# A minibinder for methylated-DNA--protein-cysteine methyltransferase

The target is a bacterial methylated-DNA--protein-cysteine methyltransferase.

Target sequence: MTYYKMIYHSPLGPLSLVADESGLRGAWFVGQKYFENGLSGQVIEASNPFLEQTAQLLDAYFASQDVDFSSLTLADAGTDFQKRVWSYLSQIPKGKTVTYGRIARDLDIASAQAVGGAVGRNPFSIIIPCHRVLGSQGQMTGYAGGLDKKLWLLNHEAAKIDRKK

Starting binder: MTDFEKFRIAFKEWMADINEAARARGYEGENTDDDWEEMLSFVTTEEMNALKKKFEEEKERLLAQ

Every structure here is computed, as is every judgment that a swap strengthens, weakens or preserves binding; nothing is measured.

## Around target D148

What happens if the binder takes three swaps together, R8H and W14V in helix 1 and E37W in helix 2?

Prediction: The variant underperforms the starting design in silico by a wide margin. In the starting design, binder R8 forms a salt bridge with target D148, binder W14 grazes target L151, and binder E37 hydrogen-bonds to target Q139. Histidine is shorter than arginine and mostly uncharged, valine offers far less surface than tryptophan, and tryptophan puts a bulky ring where a carboxylate was. Any of these could matter, but the variant cannot be placed reliably on the target, and no single swap can be blamed.

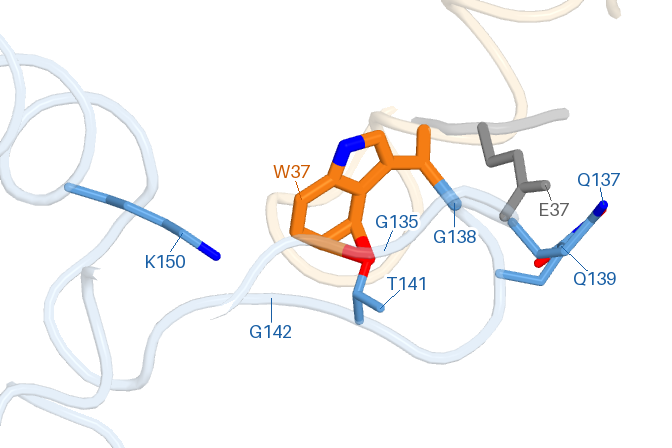
The E37W swap near target Q139 and T141, with the old side chain in gray, the new one in orange and target residues in blue. Here and below, any dashes link polar atoms that lie close in one sampled model; only those that persist from model to model count as bonds in the text.

What does R8L do on its own?

Prediction: Predicted affinity is far lower than for the starting design. Binder R8 both rests against target D148 and pairs with its negative charge. Leucine keeps some hydrocarbon surface but cannot make a salt bridge, and the modelled binder no longer finds a dependable position. With only one residue changed, a reasonable inference is that arginine's charge and reach help anchor helix 1.

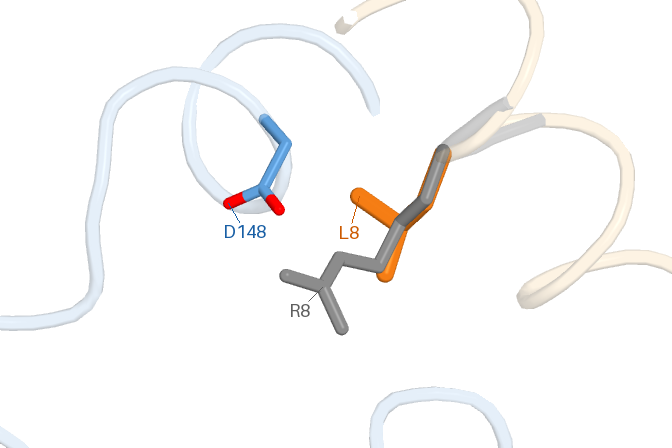
R8L beside target D148, with the variant laid onto the earlier design's pose.

## The polar edges at target N155 and Q139

How does the binder respond to K59H, in helix 3?

Prediction: It performs about as well as the starting design in silico. Binder K59 only brushes target N155, and histidine keeps no lasting contact, so there is probably little to lose. Elsewhere, binder W14 settles against target L151, without a clear benefit.

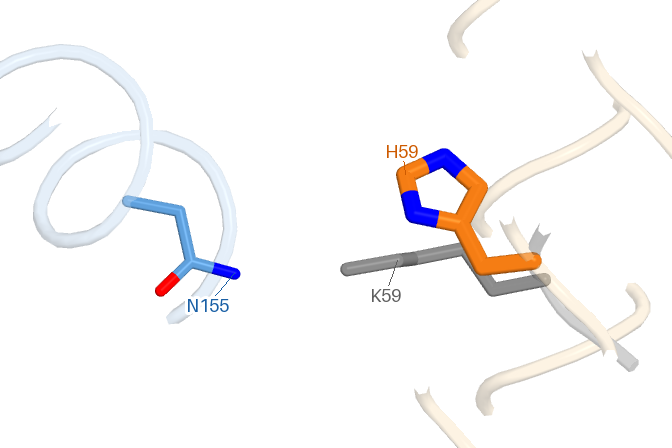
K59H and the nearby target residue N155.

Suppose E37D shortens an acidic side chain in helix 2 by one carbon. What follows?

Prediction: The swap is expected neither to help nor to hurt. Binder E37 hydrogen-bonds to target Q139, whereas aspartate loses that bond but lies against both Q139 and T141 of the target. Either this hydrogen bond contributes little, or the added contact makes up for it.

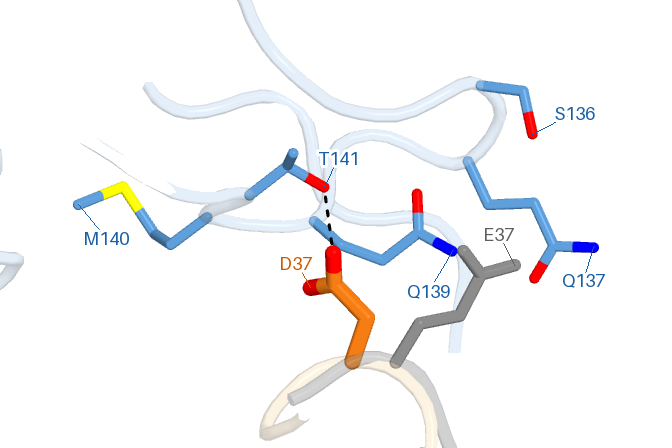
E37D among target residues including Q139, M140 and T141.

Back in helix 3, what about K59Q?

Prediction: Predicted affinity is essentially unchanged. Glutamine could in principle hydrogen-bond to an asparagine, but here it gives up lysine's faint contact with target N155 and forms no stable replacement. Together with K59H, this suggests that binder position 59 does not need a positive charge.

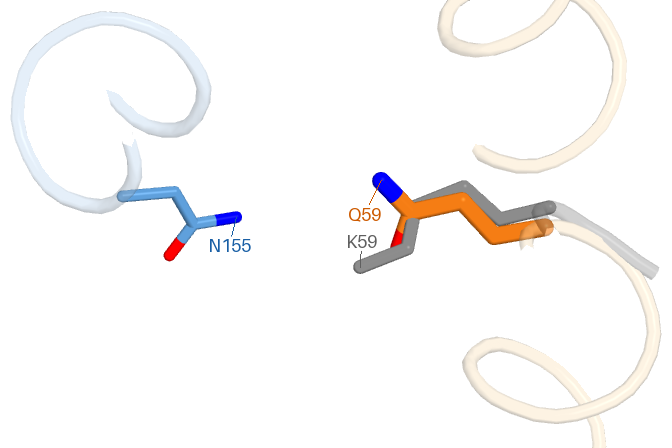
K59Q next to target N155.

## Helix positions bordering the interface

What comes of combining D3E and A10P in helix 1 with Y27F in the following loop?

Prediction: The variant is about level in silico with the starting design, which remains the best design so far. None of these binder positions holds a contact with the target before or after. Proline often strains a helix, yet the combination shows no net cost. Binder D33 gains a hydrogen bond to the backbone of target L147, with no evident advantage.

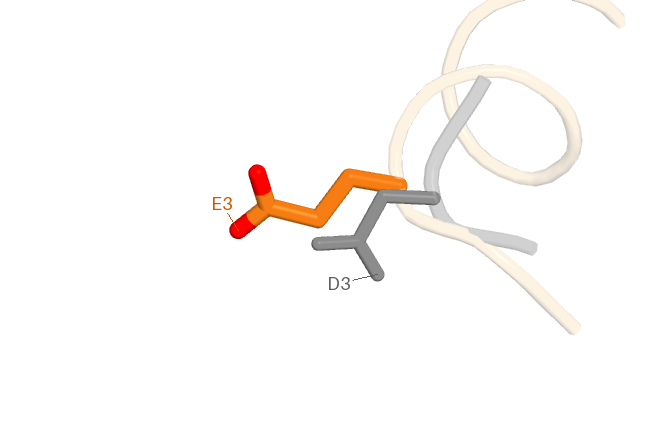
D3E, with no target residue close enough to be drawn.

And if R23K exchanges one positive side chain for another in helix 1?

Prediction: This swap is predicted to improve binding, and it is carried forward in the best design so far. Neither arginine nor lysine at this position engages the target. The hydrogen bond from binder D33 to the backbone of target L147 appears again, but the previous variant has it too and gains nothing. The contacts therefore leave the improvement unexplained.

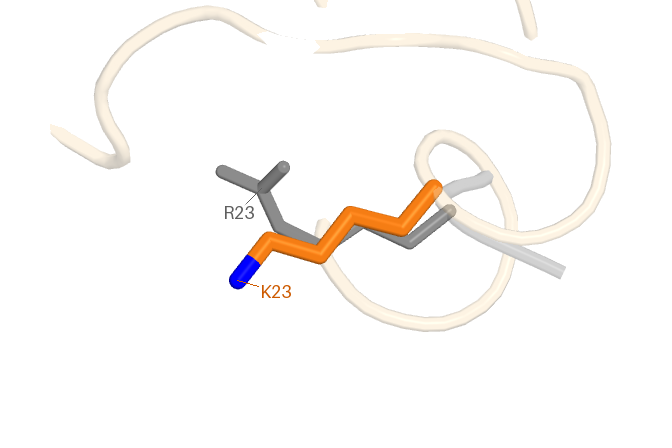
R23K, where no target residue lies near enough to show.

With K23 in place, what is the effect of E20A in helix 1 plus T45P and E56Y in helix 3?

Prediction: Computed binding stays about the same, and the swaps are not kept. Binder positions 20 and 45 have no persistent target partner with either residue. Binder E56 has none either, while the larger tyrosine just reaches target L151 and N155. So light a touch may be too little to matter.

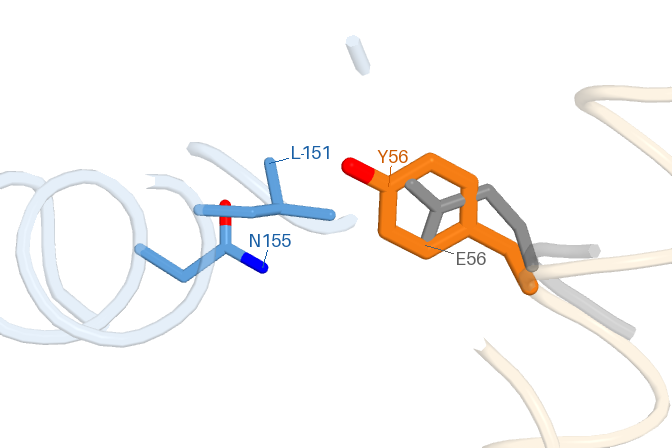
E56Y with target L151 and N155.

## The face from target Q139 to W152

How does the design fare with K6R, F7Y and F11L, all in helix 1?

Prediction: The trio is predicted to impair binding severely. In the best design so far, binder K6 stays off the target, but binder F7 lies against target D148, L151 and W152, and binder F11 against target L147, D148 and L151. Phenylalanine rings suit this largely hydrophobic helix face. Tyrosine may force a hydroxyl into it, and leucine may leave a gap. Both ideas are inferences, since the variant yields no trustworthy complex and the swaps are not tested separately.

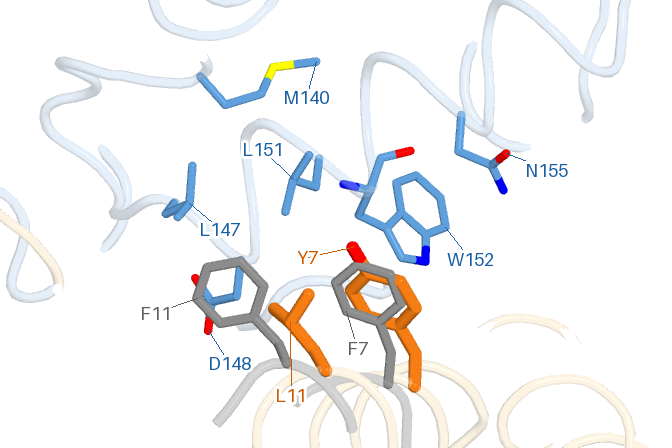
F7Y and F11L by target residues including L147, D148, L151 and W152.

Does it matter where a side chain branches, as with L40I in helix 2?

Prediction: The variant roughly matches the best design so far in silico. Binder L40 skims target Q139, and isoleucine sits more fully against it. That closer contact brings no clear gain by itself, so leucine stays.

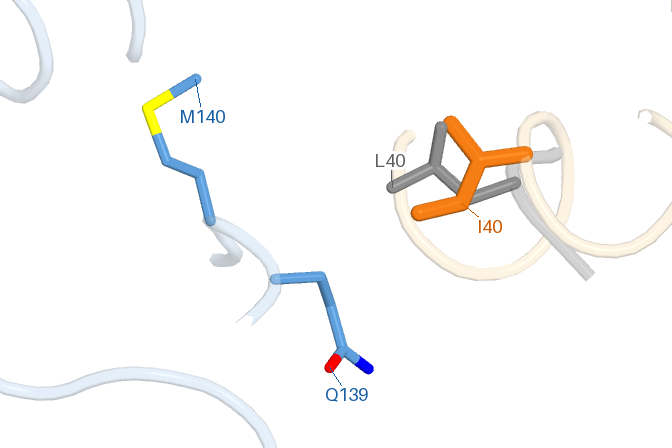
L40I alongside target Q139 and M140.

What should we expect from F4I and F7M in helix 1, together with D33R in helix 2?

Prediction: These swaps are expected to hurt badly. Binder F4 normally nestles among target L12, D148, K149 and W152, with binder F7 covering the adjoining surface, while binder D33 hydrogen-bonds to the backbone of target L147. The variant removes two aromatic rings and replaces a short acid with a long, positive side chain. No reliable bound arrangement emerges, and the cause could be lost packing, a lost hydrogen bond or both.

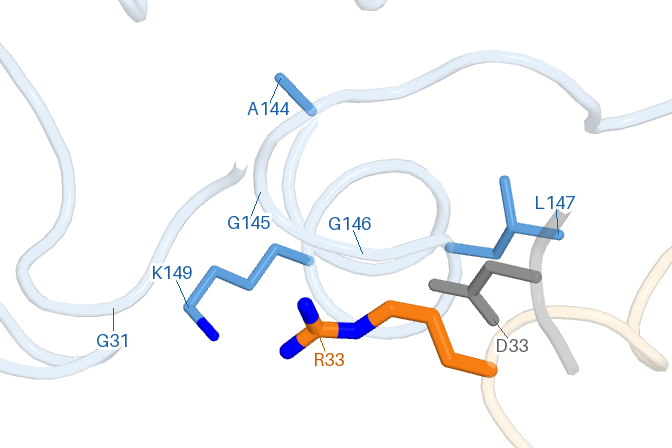
D33R near target G145, G146, L147 and K149.

## The flanks at target N155 and L147

What if L40I in helix 2 comes together with K52T and E56Y in helix 3?

Prediction: Predicted affinity is much higher, and all three swaps join R23K in the best design so far. Binder I40 again turns a glancing contact with target Q139 into a fuller one. Binder Y56, unlike the glutamate it replaces, rests on target N155 and hydrogen-bonds to it, a good use of a ring tipped with a hydroxyl. Binder position 52 makes no sustained contact as either lysine or threonine.

Recall that L40I alone changes little, as does E56Y alongside E20A and T45P. Perhaps the smaller T52, one helical turn from Y56, lets the ring settle into place. K52T is never tried alone, however, so the credit belongs to the combination.

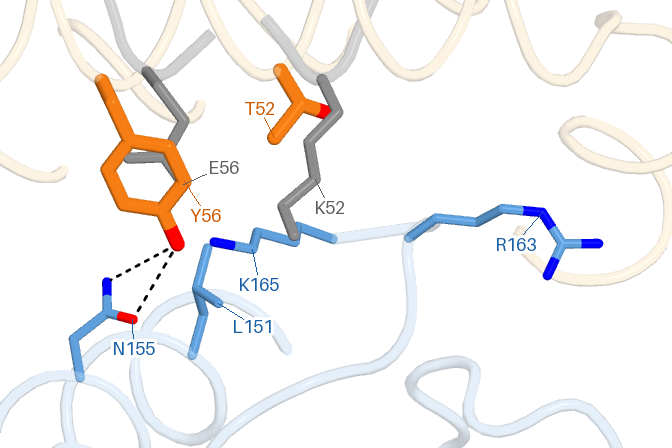
E56Y and K52T with target L151, N155, R163 and K165.

What happens when M15R puts a charged residue in place of a hydrophobic one in helix 1?

Prediction: The variant outperforms the best design so far in silico, and M15R is kept. Binder M15 has no regular contact with the target, and arginine only brushes target L147. Meanwhile, binder R8 loses its packing against target D148 while retaining the salt bridge, and binder W36 loses its hydrogen bond to the backbone of target M140. These shifts do not account for the gain.

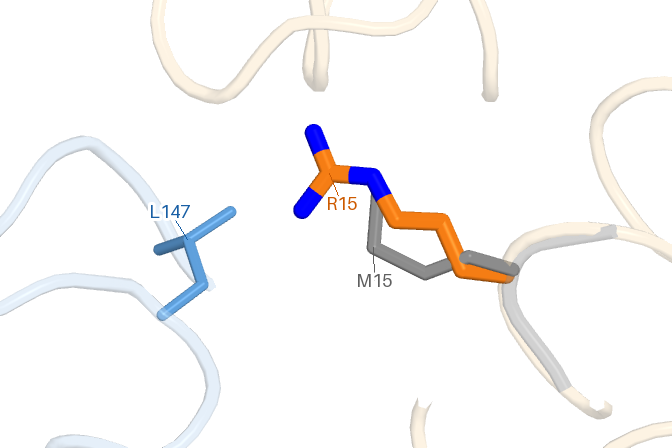
M15R close to target L147.

How does T45P, in helix 3, behave by itself?

Prediction: It leaves modelled binding about where it was and is not carried forward. Neither threonine nor proline maintains a target contact. Binder position 45 lies near the start of its helix, where proline is usually easiest to accommodate, which may explain why both variants containing it show little change.

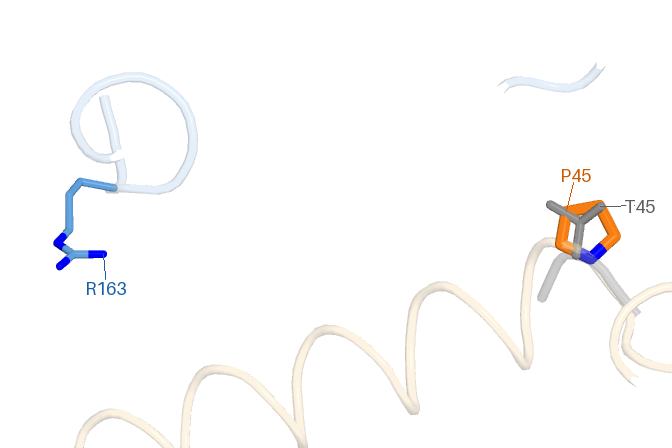
T45P shown with target R163.

What does an aromatic ring do in helix 2, with D33Y as the only swap?

Prediction: Predicted affinity is far lower. Binder D33 tucks against target L147 and hydrogen-bonds to its backbone, while the tyrosine variant has no convincing placement on the target. A short carboxylate is well suited to accepting a bond from a backbone amide at the start of a helix. Tyrosine probably cannot reproduce that geometry.

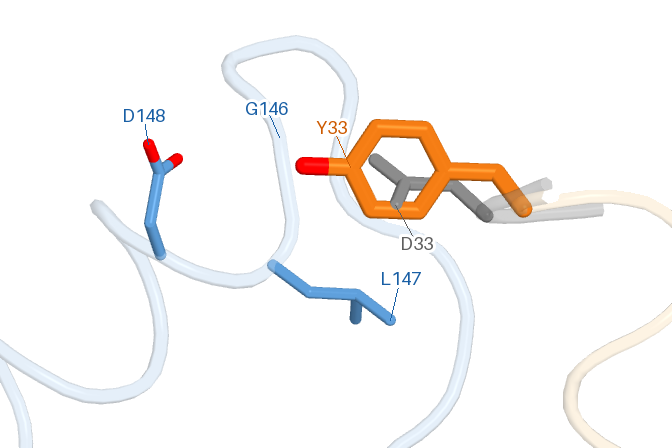
D33Y at target G146, L147 and D148.

And what of D33L, which brings in a nonpolar side chain close to aspartate in shape?

Prediction: This swap is predicted to impair binding greatly. The binder adopts a different pose, in which its L33 lies against target Y88, Q91 and I92 and makes a backbone hydrogen bond to target R102. These contacts belong to another site and do not preserve aspartate's hold on target L147. Since leucine and tyrosine both fare poorly, as does the combination containing arginine, position 33 seems to need aspartate's polar chemistry, and compact size alone is not enough.

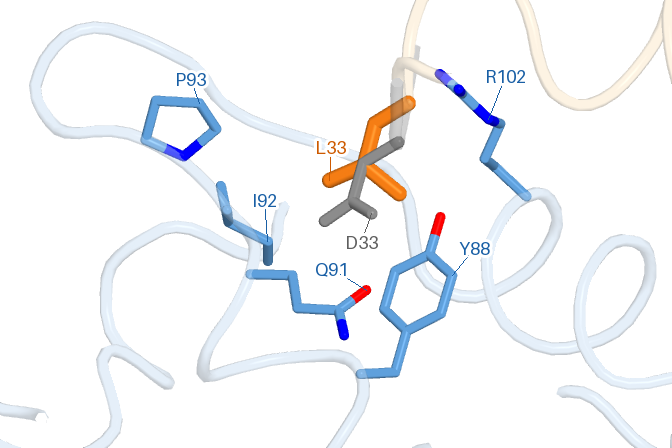
D33L near target Y88, Q91, I92 and R102, with the old binder laid onto the new pose.

## The interface as a whole

The best design overall carries M15R, R23K, L40I, K52T and E56Y. It far outperforms the starting design in silico, and its interface is predicted with confidence.

Final binder: MTDFEKFRIAFKEWRADINEAAKARGYEGENTDDDWEEMISFVTTEEMNALTKKFYEEKERLLAQ

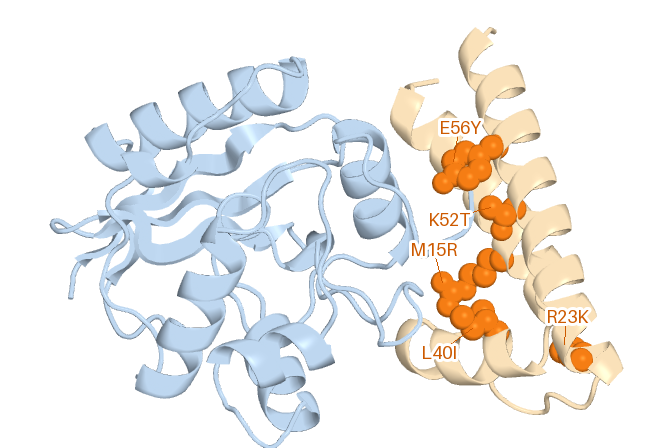
The final complex, with the target in pale blue, the binder in pale orange and the side chains that differ from the start as orange spheres.

What, then, does this target want from a binder? The predictions favor an aromatic face over its hydrophobic surface. Binder F4, F7 and F11 together cover target L12, L147, L151 and W152, while binder W14 and W36 both meet target M140. Two polar anchors have the clearest support from single swaps: arginine at binder position 8 for the salt bridge to target D148, and aspartate at binder position 33 for the backbone of target L147.

At the edges, the predictions favor binder I40 against target Q139 and binder Y56 hydrogen-bonded to target N155, taken as a set with T52. Binder R15 and K23 are also favored, for reasons the contacts do not reveal. Binder position 37 accepts either acid, and position 59 tolerates histidine or glutamine. The changes to avoid, by these predictions, are trading binder R8 for an uncharged side chain, making binder D33 bulky or nonpolar, and, less certainly, replacing the helix 1 phenylalanines, whose swaps are seen only in combinations.